Student: The target is an archaeal signal recognition particle SRP54 helical bundle domain-containing protein.

Target sequence: MALEGLSRGIFRSLGFLRSKRRLDEDELKEMTKSLRRALQEADFNVRQTKEIVERLEDRMREEEPRPGLDLQTHAMNILYMELV

Starting nanobody, numbered sequentially: QVQLVESGGGSVQAGGSLRLSCAASGVISSIDTMGWFRQAPGKQREFVAAISRSGDLTYYADSVKGRFTITRDNAKNTMYLQMDSLKPEDTAVYYCNALAVDAGRNLRAYWGQGTQVTVSS

Predicted structure:
Amino acid sequence: MALEGLSRGIFRSLGFLRSKRRLDEDELKEMTKSLRRALQEADFNVRQTKEIVERLEDRMREEEPRPGLDLQTHAMNILYMELV
Amino acid sequence: QVQLVESGGGSVQAGGSLRLSCAASGVISSIDTMGWFRQAPGKQREFVAAISRSGDLTYYADSVKGRFTITRDNAKNTMYLQMDSLKPEDTAVYYCNALAVDAGRNLRAYWGQGTQVTVSS
């Protein structure tokens, strides 16, 4: 049950990035709030959820995608690197 | 623990097709989302496609949408990437991955070893 919500939550939260080149601070907060909610609703570890979402937010703020790399791919890369 | 093994890579001319496979073993019941990433020399690893546990939801990077199709056969614990209309820009090592949930409800990412895809013009 909880596992079936994971894909939907991640891709919905990051989905709006598909057509964007940049995020402003409000958009970034909205994305990470959506992701946090999705992980919490799927009953994932609260501490890990907080850490992943905060690190994703920070790295999205600090790191720009390389030229030619879409923003969604950039975010997915960061998210997956924080899952070791 | 989950192990992932890719196969199906190779060399093909532009416009051609390849089909990649990713066989999963180990604690299969922990696996939720599976997907493909790729990494060209000198570039960072980038998302290509992902598929939900049930196979009902699929997601593609814009650069491959319409050309690549991800599918999943849960009876065989194998995921596939059908790559059509290949371009030289698709040349990369392709990695399959799985997002799994451990007993403590932590998300874990597992990666295969990668399979080389080379598209010549």

Every structure and binding outcome here is computed rather than measured.

Can mutating the nanobody's leucine 107 to isoleucine make it out-bind the starting design?

Tutor: Yes, it is predicted to, and this variant becomes the parent. Either side chain at this CDR3 position rests against target Leu6, Phe44 and Leu83, while the backbone hydrogen-bonds to Gln48. Isoleucine may fit that hydrophobic patch better, though the new contacts arise elsewhere: nanobody Tyr59 reaches target Leu14 and Gly15, and nanobody Tyr60 bonds to target Gln72.

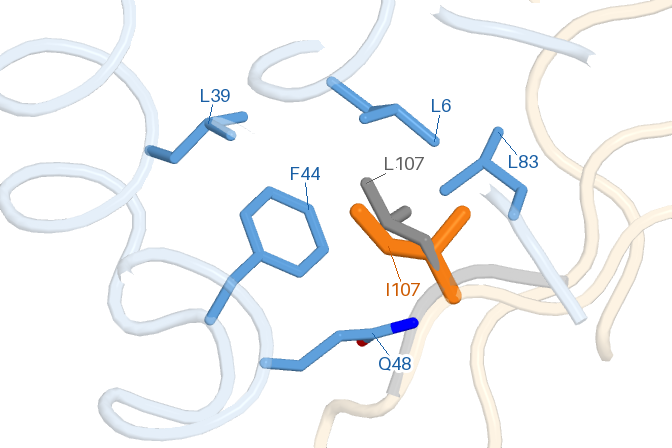
Leucine 107 to isoleucine near Leu6, Phe44 and Leu83, with the old side chain gray, the new one orange and target residues blue. These views use one predicted model apiece and draw its polar contacts as dashes; some don't hold up in repeat predictions, and the text doesn't count them.

Student: Should I expect alanine 109 to glutamate to boost binding?

Tutor: No, expect a decline, so the parent stays. In CDR3, Ala109 only grazes target Leu83 and Val84. Glutamate leans on Val84, but its charge finds no partner, which may be costly beside hydrophobic residues. Nanobody Thr33 also loses target Phe11.

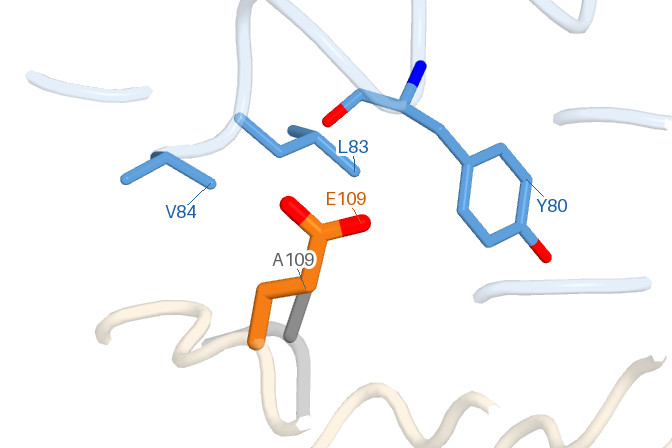
Alanine 109 to glutamate, with target Tyr80, Leu83 and Val84.

Student: Would you expect aspartate 32 to leucine, with isoleucine 107 to leucine, to loosen the nanobody's hold?

Tutor: Yes, the predicted hold loosens. In CDR1, Leu32 still touches target Leu6, but bonds to Ser7 through its backbone, having no polar side chain like aspartate's. Leu107 keeps target Phe44 and trades Leu6 and Leu83 for Ile52 and Val84. Undoing the first step probably contributes, but the two effects cannot be separated.

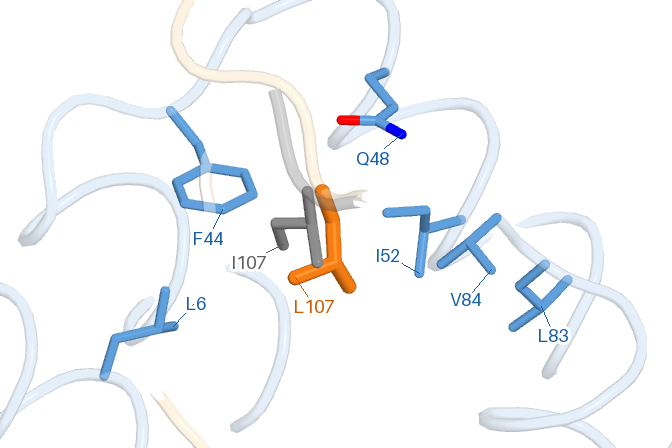
Isoleucine 107 to leucine, with target Leu6, Phe44, Ile52, Leu83 and Val84.

Student: Can a variant with valine 101 to leucine and isoleucine 107 to histidine out-bind the parent?

Tutor: No, it is predicted to fall far short, and no reliable binding arrangement emerges. In the parent, both CDR3 residues touch target Phe44. Polar histidine may suit that greasy surface poorly, or the larger leucine may crowd it.

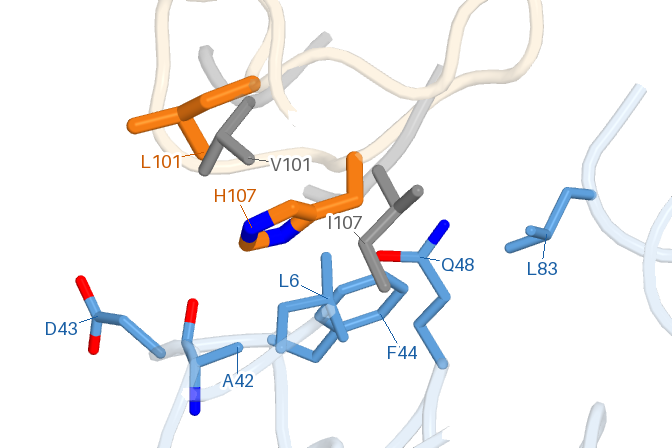
Valine 101 to leucine and isoleucine 107 to histidine, with target Leu6, Phe44 and Leu83.

Student: Should I expect a boost from leucine 99 to methionine?

Tutor: No, expect a steep decline. Leu99, in CDR3, nestles among target Leu6, Tyr80 and Leu83. Methionine keeps all three and adds Ile10, yet nanobody Thr33 and Tyr59 lose contacts. Perhaps the longer, more flexible chain unsettles the surrounding fit.

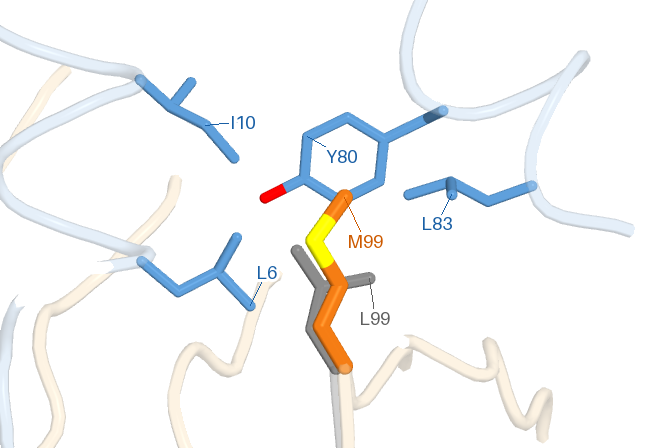
Leucine 99 to methionine, with target Leu6, Ile10, Tyr80 and Leu83.

Student: Would aspartate 32 to tyrosine, with tyrosine 59 to valine, loosen the hold?

Tutor: Yes, the modelled hold is much looser. Tyr32 spreads over target Leu3, Leu6, Ser7 and Ile10. In CDR2, however, Val59 keeps only its packing against target Phe11 and Gln72, giving up Gly15, Met76 and tyrosine's hydrogen bonds to Leu14 and Gln72. That loss is a plausible cause, though either mutation could be responsible.

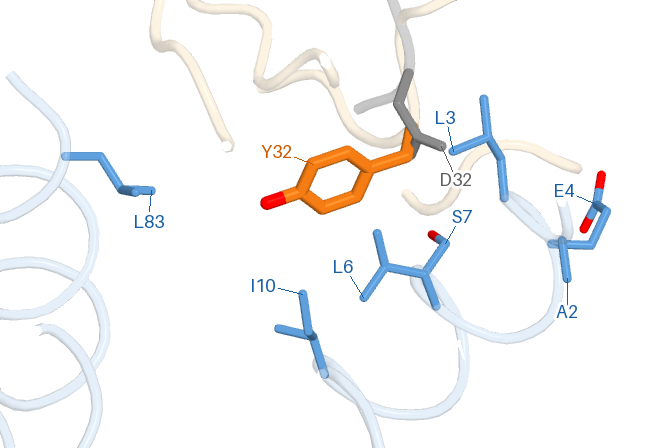
Aspartate 32 to tyrosine, with target Leu3, Leu6, Ser7 and Ile10.

Student: Can alanine 50 to valine give a variant that out-binds the parent?

Tutor: No, it falls short in the prediction. Both residues at this CDR2 position touch target Phe11. With valine, nanobody Thr33 loses that ring and Tyr59 loses target Leu14 and Gly15, suggesting little room for extra bulk.

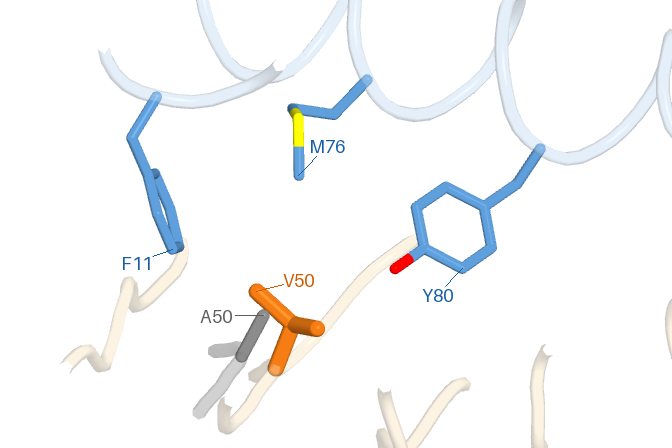
Alanine 50 to valine, with target Phe11, Met76 and Tyr80.

Student: Should I expect aspartate 32 to asparagine, with asparagine 97 to threonine, to boost binding?

Tutor: Yes, a boost is likely, and this becomes the new parent. Asn32 stays against target Leu6 but hydrogen-bonds to the Leu3 backbone, whereas aspartate bonded to Ser7. Its neutral amide can donate a hydrogen bond, which a carboxylate cannot. In CDR3, Thr97 meets target Tyr80 as asparagine did, and nanobody Ala109 gains a backbone bond to target Leu83. Credit belongs to the pair.

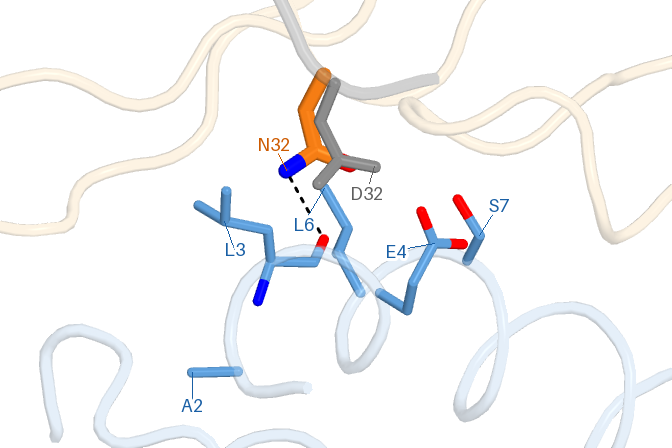
Aspartate 32 to asparagine, with target Leu3, Leu6 and Ser7.

Student: Would you expect arginine 105 to glycine to loosen the hold?

Tutor: Yes, a great deal, according to the prediction. Arg105 reaches from CDR3 to a target loop, lying against Asp43 and Phe44 and hydrogen-bonding to the backbones of Ala42 and Asp43. Glycine retains only the backbone bond to Asn45, so the long side chain appears to be an anchor.

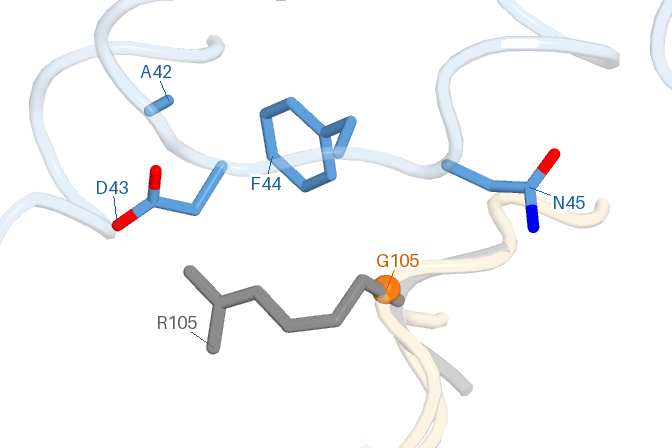
Arginine 105 to glycine, with target Ala42, Asp43, Phe44 and Asn45.

Student: Can the asparagine 32 to isoleucine variant out-bind the parent?

Tutor: No, it is predicted to fall far short. Ile32 touches target Leu6 and Ser7, with a backbone bond to Ser7, but asparagine's bond to Leu3 is gone. Nanobody Ser52 also loses its bond to target Glu4. This spot seems to prefer a small polar residue, consistent with the leucine and tyrosine variants.

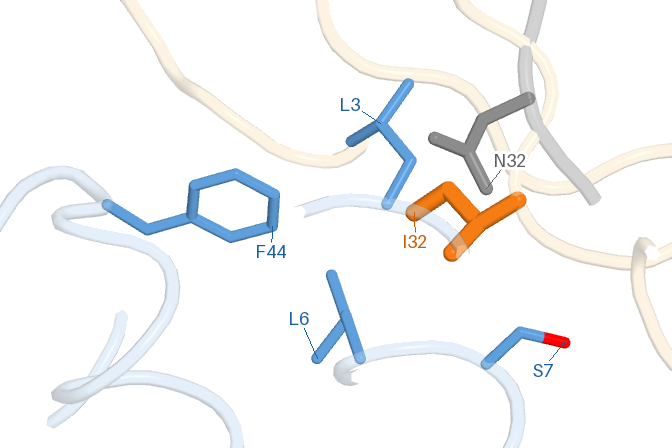
Asparagine 32 to isoleucine, with target Leu3, Leu6 and Ser7.

Student: Should I expect isoleucine 107 to glutamine to boost binding?

Tutor: No, expect a sharp decline, with the nanobody no longer placed convincingly on the target. An amide is probably a poor substitute for isoleucine against target Leu6, Phe44 and Leu83, which offer it little hydrogen bonding. The histidine variant fits that reading.

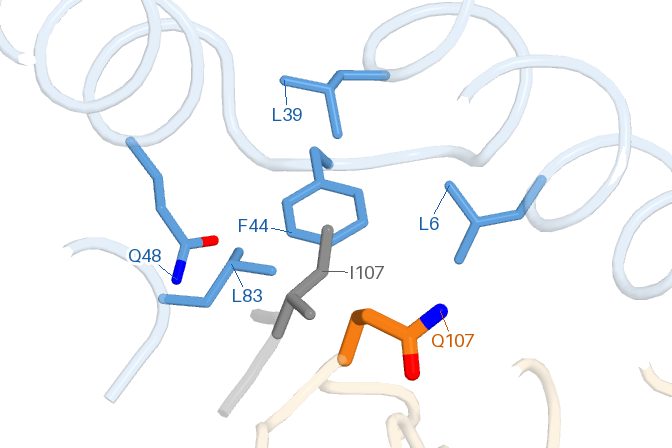
Isoleucine 107 to glutamine, with target Leu6, Phe44, Gln48 and Leu83.

Student: Would tyrosine 59 to tryptophan loosen the hold?

Tutor: Yes, the predicted hold loosens greatly. Tyr59 contacts target Phe11, Gly15, Arg18, Gln72 and Met76, and hydrogen-bonds to Gln72 and the Leu14 backbone. Tryptophan lies against Ser7, Ile10 and Phe11 instead, with neither bond. The site seems to need tyrosine's shape and hydroxyl, which valine also lacks.

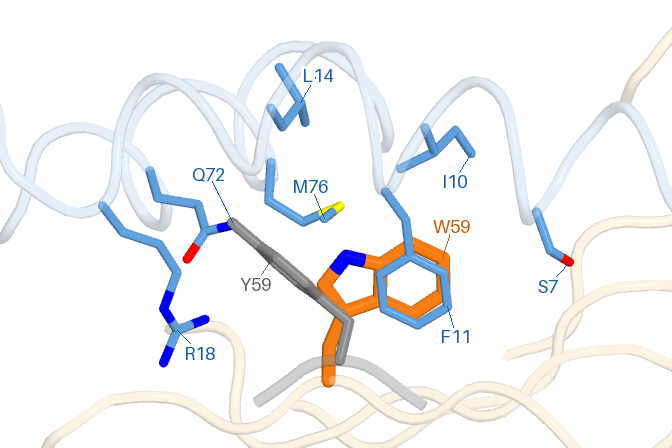
Tyrosine 59 to tryptophan, with target Ser7, Ile10, Phe11, Leu14 and Gln72.

Student: Can alanine 50 to arginine, with threonine 97 to valine, out-bind the parent?

Tutor: No, the pair is predicted to fall far short, and the nanobody shifts on the target. Arg50 abandons target Phe11 for Asn77 and Tyr80, while Val97 only brushes Tyr80, where threonine sat closely. Nanobody Thr33 loses target Ser7 and Phe11. Crowding at position 50 would echo the earlier valine result, but Val97 may contribute.

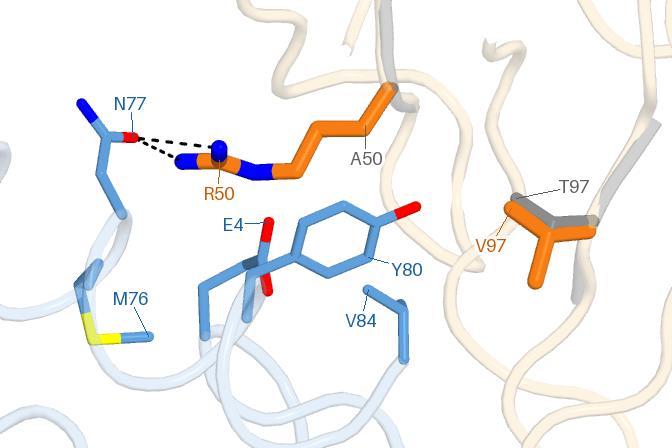
Alanine 50 to arginine and threonine 97 to valine, with the old binder laid onto the new pose near target Met76, Asn77 and Tyr80.

Student: Should I expect leucine 99 to glycine to boost binding?

Tutor: No, expect a large decline, and the modelled complex becomes too uncertain to interpret. Removing the side chain presumably leaves a gap among target Leu6, Tyr80 and Leu83, and may make CDR3 floppier.

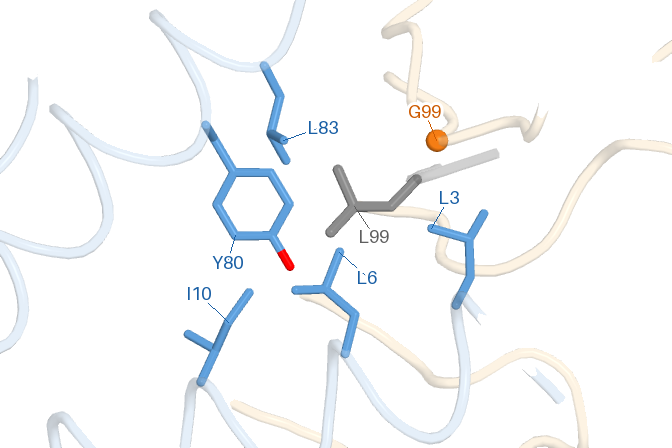
Leucine 99 to glycine, with target Leu6, Tyr80 and Leu83.

Student: Would you expect serine 52 to arginine to loosen the hold?

Tutor: Yes, considerably, in the prediction. Ser52 in CDR2 hydrogen-bonds to target Glu4. Arginine forms a salt bridge with Glu4 but also approaches the positive Arg8. Nanobody Ser54 loses its bonds to Glu4, and Arg53 leaves target Leu3. Repulsion and disruption of the loop probably outweigh the new charge pair.

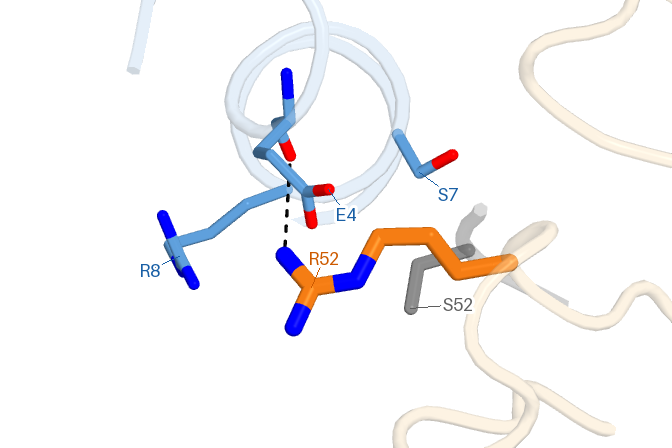
Serine 52 to arginine, with target Glu4, Ser7 and Arg8.

Student: Can the leucine 99 to isoleucine variant out-bind the parent?

Tutor: No, it is predicted to fall far short. Isoleucine keeps target Tyr80 and Leu83 but misses Leu6. Since methionine reaches all three and also does poorly, leucine's particular shape seems to matter beyond hydrophobicity.

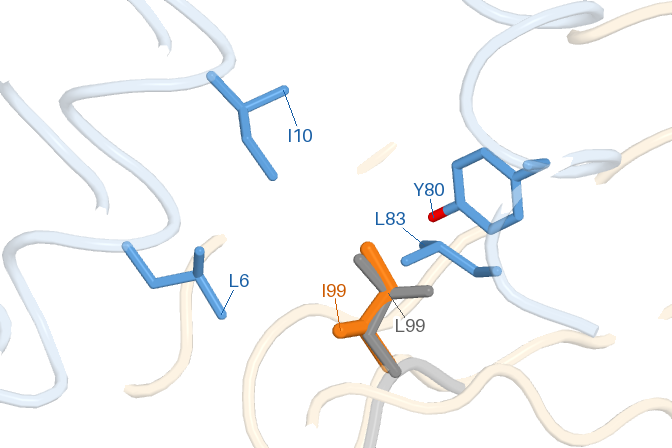
Leucine 99 to isoleucine, with target Leu6, Tyr80 and Leu83.

Student: Should I expect serine 54 to alanine, with leucine 57 to valine, to boost binding?

Tutor: No, expect essentially no change, so the parent stays. In CDR2, Ala54 keeps the backbone bond to target Glu4 but lacks serine's side-chain bond. Val57 keeps target Phe11 and lets go of Arg8. Those contacts may be dispensable, or offset by new ones, such as nanobody Val101 meeting target Leu3.

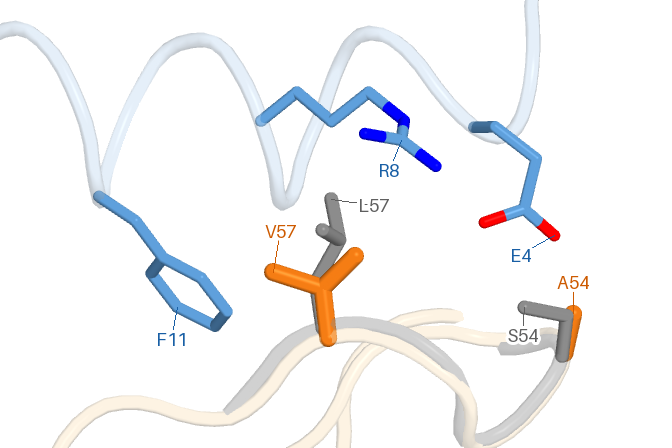
Serine 54 to alanine and leucine 57 to valine, with target Glu4, Arg8 and Phe11.

Student: Which design comes out best overall?

Tutor: The one carrying leucine 107 to isoleucine, aspartate 32 to asparagine and asparagine 97 to threonine. It is predicted to bind far better than the starting nanobody, with a confidently modelled interface.

Final sequence: QVQLVESGGGSVQAGGSLRLSCAASGVISSINTMGWFRQAPGKQREFVAAISRSGDLTYYADSVKGRFTITRDNAKNTMYLQMDSLKPEDTAVYYCTALAVDAGRNIRAYWGQGTQVTVSS

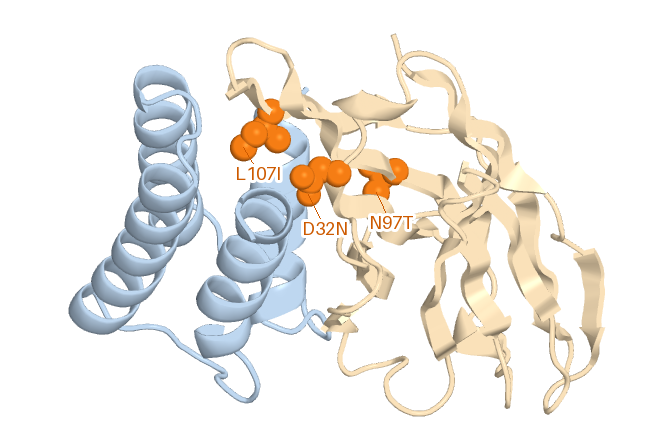
The final complex, with the target pale blue, the nanobody pale orange and side chains that differ from the start as orange spheres.

Student: What does this target want from a binder?

Tutor: The predictions favor closely fitted hydrophobic side chains in CDR3: leucine at 99 against target Leu6, Tyr80 and Leu83, and isoleucine at 107 against Leu6, Phe44 and Leu83. Swapping these two isomers is unfavorable at either position.

Around that core, they favor nanobody Arg105 on the target's Asp43 loop, and Tyr59 combining packing on target Phe11 with hydrogen bonds to Leu14 and Gln72. Asparagine suits position 32, beside the target's Leu3 backbone, and is favored together with Thr97 against target Tyr80. Small residues are preferred at nanobody positions 50 and 52, while 54 and 57 tolerate modest trimming.

The predictions argue against polar side chains at 107, hydrophobic ones at 32, glutamate at 109, added bulk at 50 or 59, and arginine at 52 near target Arg8. An extra contact or salt bridge is no assurance of better predicted binding when neighboring residues lose theirs.